Q: A tryptophan sits in a strand of the target, between acidic residues and a nonpolar patch of helix. The target is a bacterial AMP-dependent synthetase/ligase domain-containing protein, with this sequence: MSEECRTSGGDDLRRNSANFAPLTPLTFIRWSAHACPNRTAVIHGARRFTWRETYARCRQLASGLATRGIGAGDTVAAMLSNTPEMYECHFAVPMLSAVLNALNTRLDAGAIAFMLHHGAAKAIFVDREFSDTIATVLAKVERRMLVVDIDDPEYTAASGELWVADVASGSR

The starting minibinder is: SSRRLDRAAEIAAEELGAPADFELLADNDEFQEAAGRVRIDGRTYEVTLRVMRVDGVNIIKIRIRPYDD

The two are predicted to dock like this:
Amino acid sequence: MSEECRTSGGDDLRRNSANFAPLTPLTFIRWSAHACPNRTAVIHGARRFTWRETYARCRQLASGLATRGIGAGDTVAAMLSNTPEMYECHFAVPMLSAVLNALNTRLDAGAIAFMLHHGAAKAIFVDREFSDTIATVLAKVERRMLVVDIDDPEYTAASGELWVADVASGSR
Amino acid sequence: SSRRLDRAAEIAAEELGAPADFELLADNDEFQEAAGRVRIDGRTYEVTLRVMRVDGVNIIKIRIRPYDD
Repeated sequence: MSEECRTSGGDDLRRNSANFAPLTPLTFIRWSAHACPNRTAVIHGARRFTWRETYARCRQLASGLATRGIGAGDTVAAMLSNTPEMYECHFAVPMLSAVLNALNTRLDAGAIAFMLHHGAAKAIFVDREFSDTIATVLAKVERRMLVVDIDDPEYTAASGELWVADVASGSR
Repeated sequence: SSRRLDRAAEIAAEELGAPADFELLADNDEFQEAAGRVRIDGRTYEVTLRVMRVDGVNIIKIRIRPYDD
């Protein structure tokens, strides 16, 4: 549990994220990292990240996605369990002026294929648990997608892999 | 089977903005894999191509990452 952070000798604790209008993920995460850099922001099992660390990870992910051509108006999907990376997508994706589509991990491949096709997602974050499901999904939609596996040891740059369903390969 | 890797190499070249030479690592009925390195603006990148069948469709996977000499 993170200790409550006070930003100044000000008289209103409600000046934090609840008082900013309109509050966006960007203003929230930037303010939190500035005001409470060393306070714990994320706890998942043995993993703990401060606000400074969380903000830095979000910026790194956004930079990696931008390097791969993801930007304003693009859709980024996430099929992740409730992990630090899932939380971080909520900030990193808006940093690019892109839209996050957090997929229900209990959907079958057909439903996911429909949602990815309809939403025109350009990239998807997955963990290893869902990697095979996404491969099956891509075979159904026959499209190009940047797949970022959060369990990949090389995840830190958000470089990912480009996965392409080759339509001409319709032979067995 | 080399056609699958040729297609993967084309897509990788598009993504890099430059062609790369690939060394075949595996080529069998289940999958093909190749790797190569390309130098762009003084920086070396390692590129891995992997093609596998999923439900009768070839899924091409292209990893591009900086390579440290």

How do they meet?

A: The structures and binding changes described here are computed predictions, not observations. The binder's fourth strand pairs with the target strand carrying that tryptophan, W163, while its first helix and third strand add contacts. Residues numbered above 100 belong to the target and the rest to the binder. Each mutant is compared with the parent, the best design so far.

Q: What does I62->A do? In the fourth strand, I62 rests against target L162 and shares a backbone hydrogen bond with it.

A: The calculation strongly disfavors it, and no reliable complex emerges. Alanine can still make backbone bonds, so the likely loss is the nonpolar bulk that covers L162 and supports the strand.

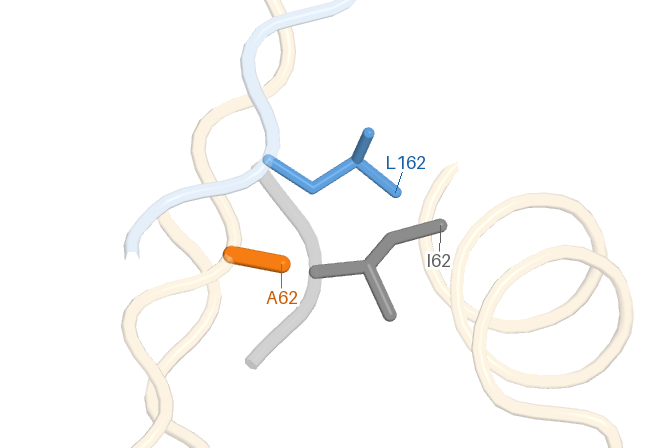
I62->A beside L162, with the old side chain gray, the new one orange and the target's residues blue. Dashes in these pictures mark polar contacts in a single prediction; the description keeps to bonds found in a majority of the models.

Q: Next door, R63 forms salt bridges with target D152 and E161. How does R63->T fare?

A: It is disfavored. Threonine still touches E161 and hydrogen bonds to it, but the salt bridges are gone. This acidic patch probably prefers a long, positive side chain.

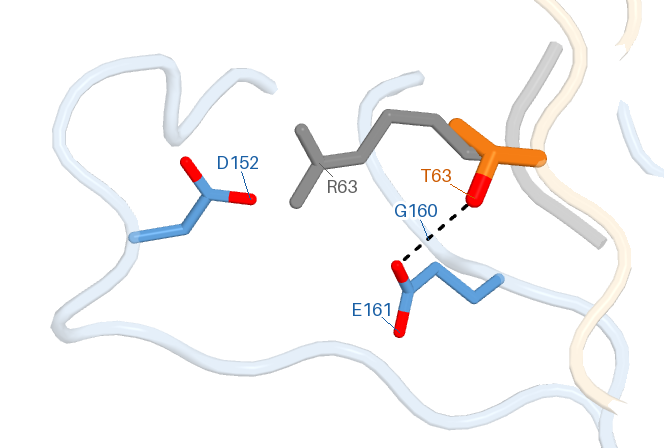
R63->T with target D152, G160 and E161.

Q: And V57->A/N58->S, at the start of that strand? V57 lies against target A139 and A165, and N58 pairs its backbone with D166.

A: The pair is heavily disfavored, with no dependable binding geometry. Alanine may fit the nonpolar patch less well than valine, but the two mutations cannot be judged separately.

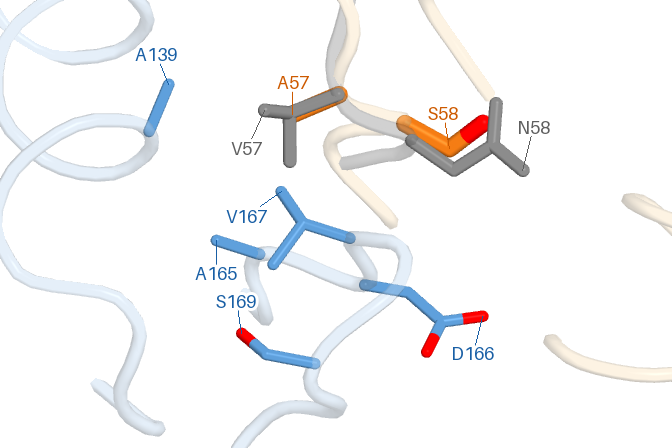
V57->A/N58->S near target A139, A165 and D166.

Q: Take E14->Y/I60->L. E14, in the first helix, has a salt bridge to target R144, while I60 bonds to the backbone of V164 and touches D166.

A: This mutant is strongly disfavored, and its placement is uncertain. Tyrosine removes a charge, and leucine lacks the branching near the backbone that suits isoleucine to strands. Either could matter.

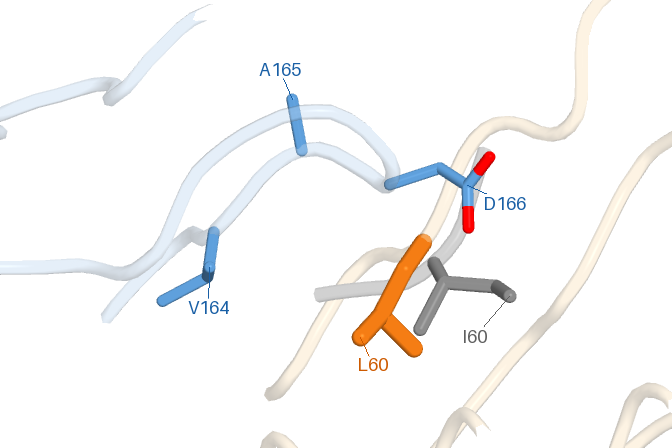
I60->L with target V164, A165 and D166.

Q: What about V57->I/R63->P, changing the valine on target A139 and A165 and the arginine on D152 and E161?

A: The calculation disfavors it by a wide margin and finds no convincing pose. Proline removes the charge and tends to disrupt strands, while isoleucine may crowd the alanines. This mutant cannot apportion the blame.

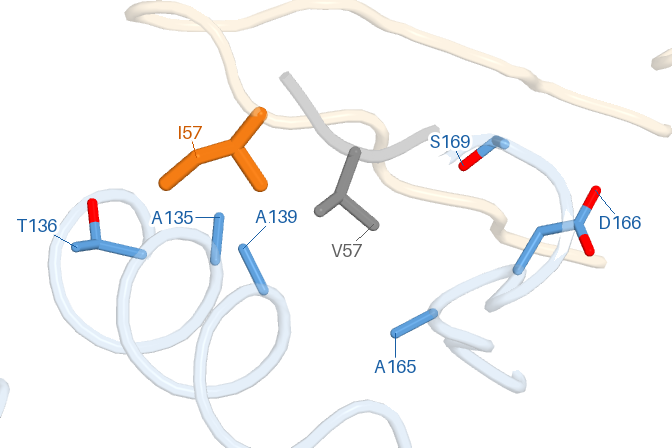
V57->I, overlaid on the parent's pose, near target A139 and A165.

Q: E23, in the first strand, has no lasting contact with the target. What happens with E23->R?

A: It is favored by the calculation and becomes the parent. R23 stays out of the interface too. Elsewhere, R7 now touches target D166, R3 lies against R172 despite their like charges, and E14 loses its salt bridge to R144. These contacts do not clearly explain the gain.

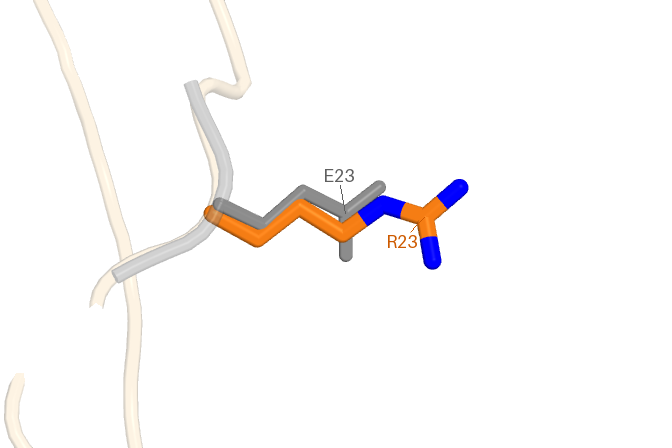
E23->R, with no target residue near enough to draw.

Q: In the third strand, V54 sits against A135 of the target helix. How is V54->N received?

A: It is strongly disfavored, leaving no trustworthy complex. Asparagine's polar amide is probably a poor partner for an alanine methyl group, and it suits a strand less well than valine.

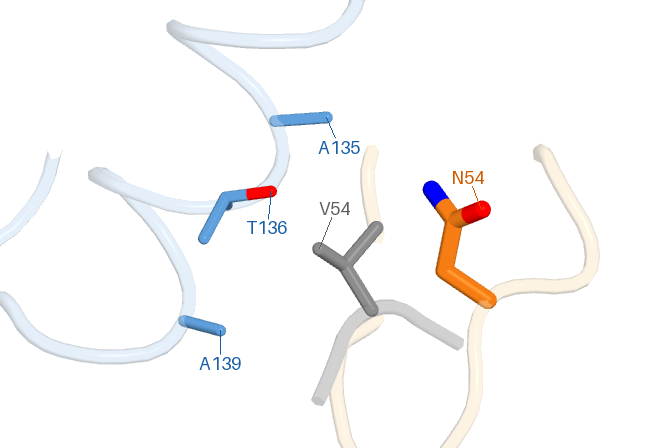
V54->N facing target A135, T136 and A139.

Q: Consider R3->E/M52->E. R3, in the first helix, is against target R172, and M52, in the third strand, makes no regular contact.

A: The calculation favors this mutant, so both mutations join R23 in the parent. E3 forms a salt bridge with R172, E52 stays clear of the target, and a salt bridge from E15 to R144 disappears. Turning repulsion into attraction is a plausible reason, though E52 may also contribute.

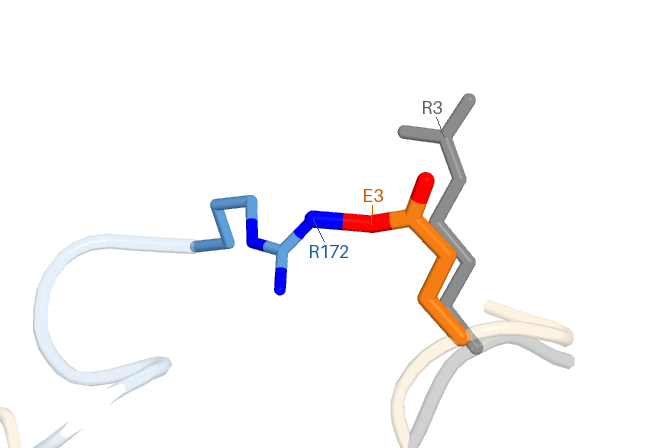
R3->E beside target R172.

Q: N58 and I60 pair their backbones with target D166 and V164, and I60 also touches D166. What comes of N58->R/I60->F?

A: The result is heavily disfavored, with no well-defined pose. Larger side chains may get in the way of close strand pairing, but neither mutation is isolated.

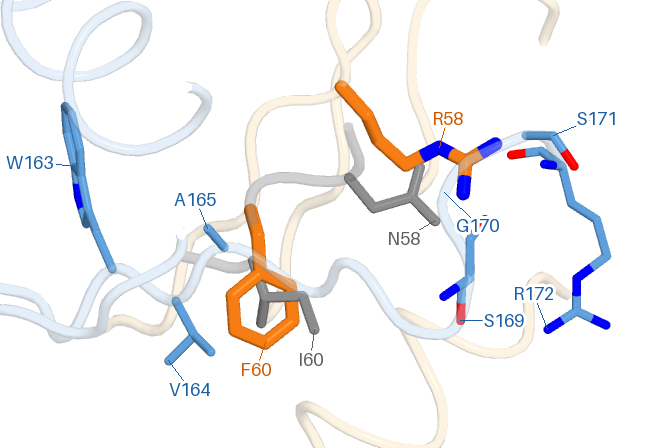
N58->R/I60->F, overlaid on the parent's pose, near target V164, A165 and R172.

Q: And E3->K/V54->T? E3 has its salt bridge to target R172, and V54 covers A135 and A139.

A: The calculation strongly disfavors the pair and cannot place it reliably. Lysine puts a positive charge back near R172, and threonine keeps valine's shape but brings a hydroxyl to a nonpolar surface. Both are plausible costs.

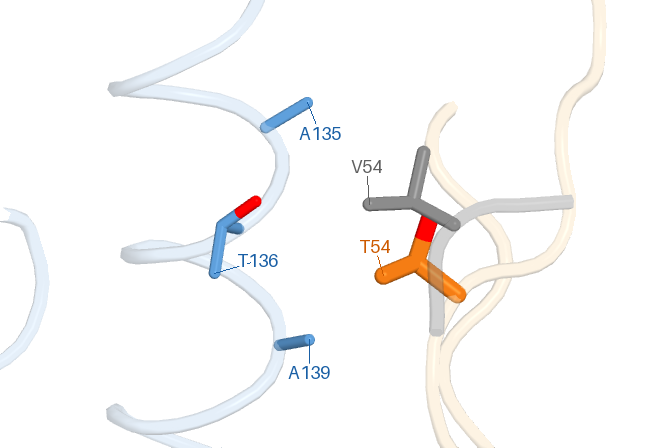
V54->T with target A135, T136 and A139.

Q: D55, in a loop, only grazes target T136, and I64, in the fourth strand, has no persistent contact. What does D55->E/I64->L change?

A: It is neither favored nor disfavored, and the parent stays. E55 brushes T136 and A139, while L64 remains off the target. E15 regains its salt bridge to R144 and I11 reaches D166, but R53 lets go of G170 and I60 of D166. Conservative changes at the margins seem tolerable here.

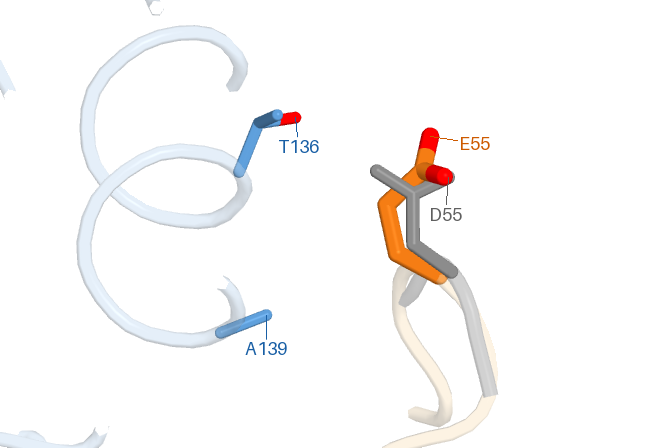
D55->E near target T136 and A139.

Q: How about R4->I/D55->Q? R4, in the first helix, hydrogen bonds to the backbone of target R172, and D55 skims T136.

A: The calculation disfavors it. I4 touches D166 instead, and Q55 settles against T136. Despite some gains, including the salt bridge from E15 to R144, R53 loses G170, V57 loses A165 and I59 loses L138. The missing R4 hydrogen bond and thinner nonpolar packing could explain it, though the mutations are not separated.

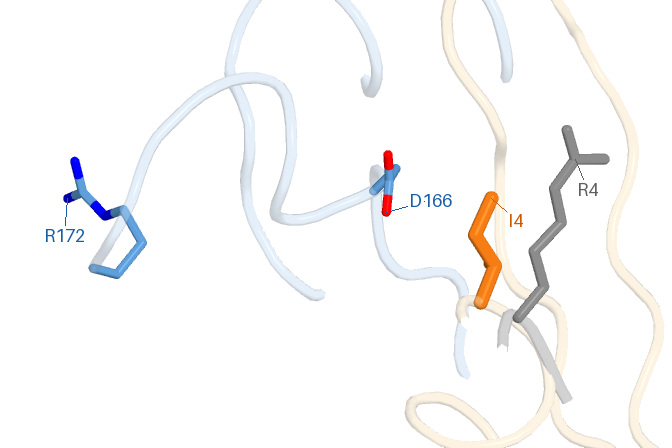
R4->I with target D166 and R172.

Q: K61 lies along target W163, next to I60 on V164 and D166. What is predicted for I60->V/K61->L?

A: This mutant is strongly disfavored, and no credible arrangement appears. Valine trims one side chain, while leucine replaces a flexible, charged chain with a branched, neutral one. Either might spoil the fit along the strand.

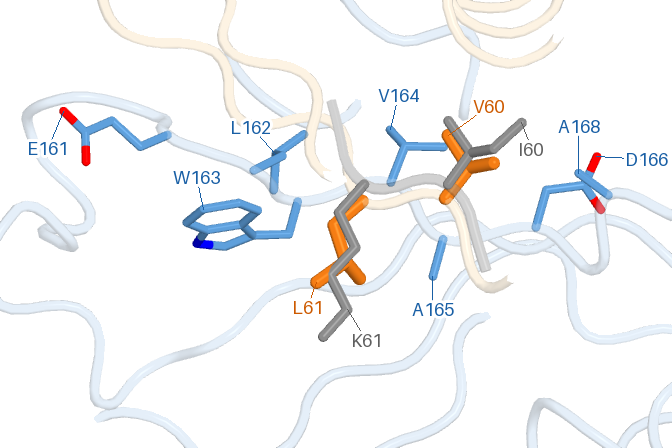
I60->V/K61->L along the target strand from E161 to D166.

Q: What does V57->I do alone, where valine meets target A139 and A165?

A: Even alone it is heavily disfavored, with no reliable pose, so the earlier pairing with proline was not needed for a large loss. Together with the alanine-containing mutant, this suggests a space closely matched to valine.

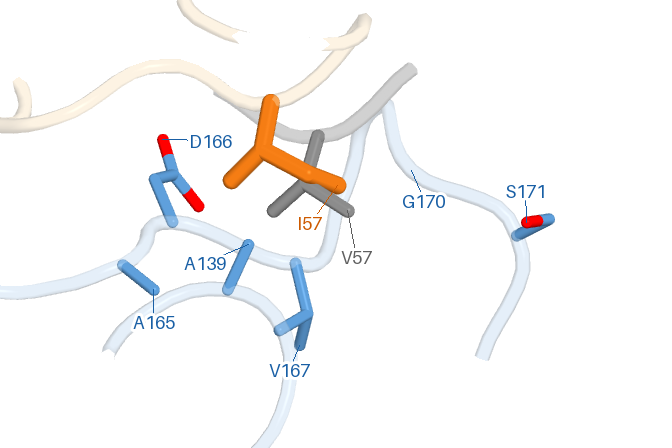
V57->I near target A139, A165 and D166.

Q: And K61->R, replacing the lysine against target W163?

A: It is disfavored by the calculation. Arginine keeps the W163 contact and adds a salt bridge to E161, so the contacts do not account for the loss. Lysine's slimmer chain may simply fit better beside the ring.

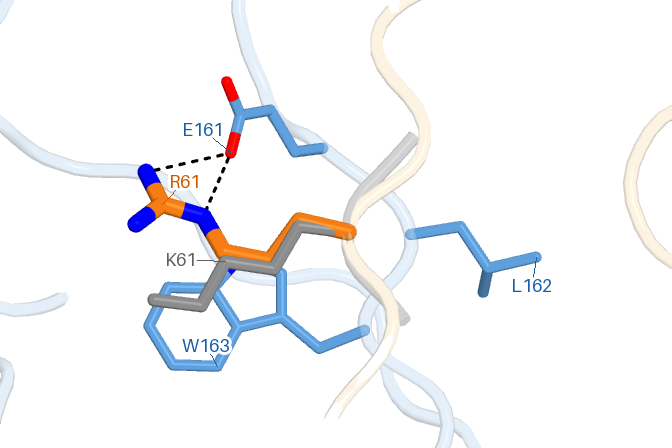
K61->R with target E161, L162 and W163.

Q: I59, in the fourth strand, nestles among target L138, A139 and A165. How does I59->V compare?

A: The calculation disfavors the shorter residue. V59 touches only A139, V57 loses A165, and R7 and I60 lose contacts with D166. E14 gains a salt bridge to R144 and R65 leans on E154, apparently without compensating. Isoleucine's extra carbon probably helps fill this hydrophobic hollow.

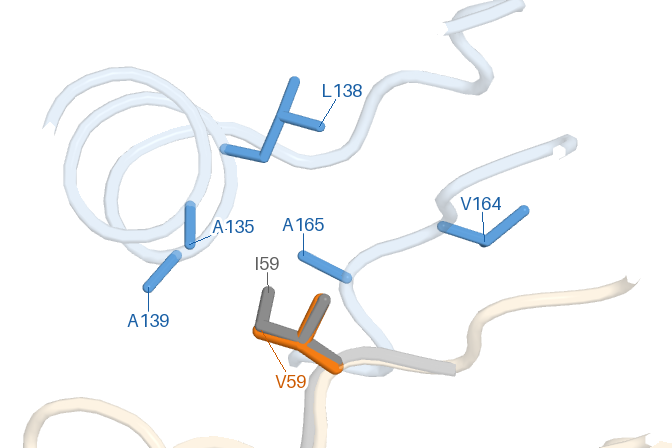
I59->V among target L138, A139 and A165.

Q: R53, in the third strand, hydrogen bonds to the backbone of target G170, and K61 rests on W163. What about R53->Y/K61->W?

A: The pair is strongly disfavored, and the binding geometry is unresolved. Tyrosine may not reproduce arginine's hydrogen bond, and a second tryptophan may be too bulky beside W163. Their effects cannot be told apart.

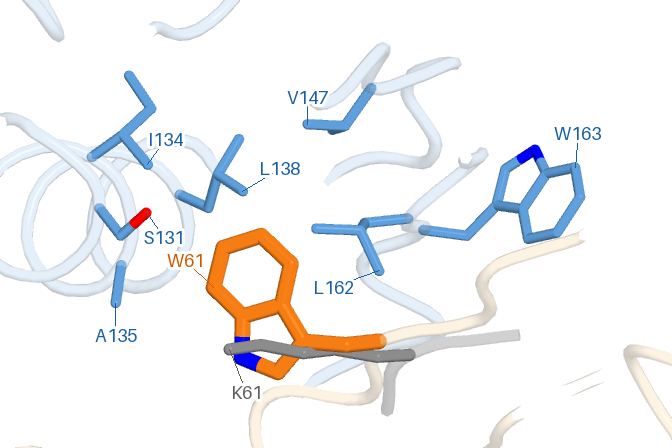
K61->W near target L138, L162 and W163.

Q: Which design comes out best overall?

A: The one carrying R3->E/E23->R/M52->E, which is strongly favored over the start and has a confidently predicted interface. Its sequence is: SSERLDRAAEIAAEELGAPADFRLLADNDEFQEAAGRVRIDGRTYEVTLRVERVDGVNIIKIRIRPYDD

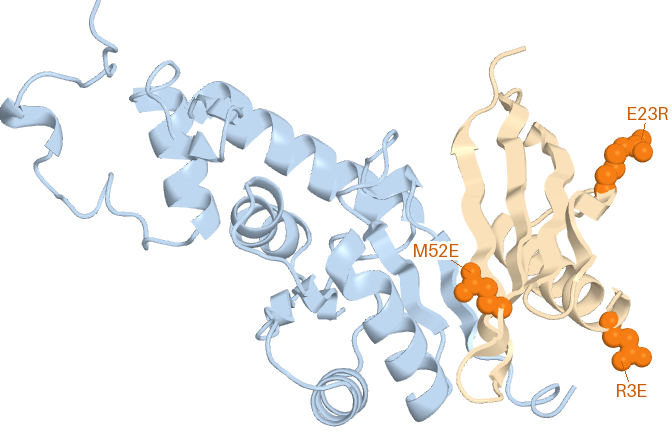
The final complex, with the target pale blue, the binder pale orange and the side chains that differ from the start as orange spheres.

Q: So what does this target want from a binder?

A: The predictions favor a strand whose backbone pairs with target L162, V164 and D166, through binder I62, I60 and N58. Beside it they favor closely fitted nonpolar side chains: V54, V57 and I59 on the patch formed by A135, L138, A139 and A165, and I62 on L162. Lysine at 61 does better against W163 than the alternatives tried.

Around that core, the favored design matches charges, with R63 on target D152 and E161, R65 on E154, R7 on D166 and E3 on R172. The evidence is most direct for R63, since E3 arrived with another mutation.

The predictions argue against polar residues at 54, extra bulk at 57, shorter side chains at 59 and 62, and losing the charge at 63. Changes at 58 and 60 also warrant caution, although they appeared only in combinations.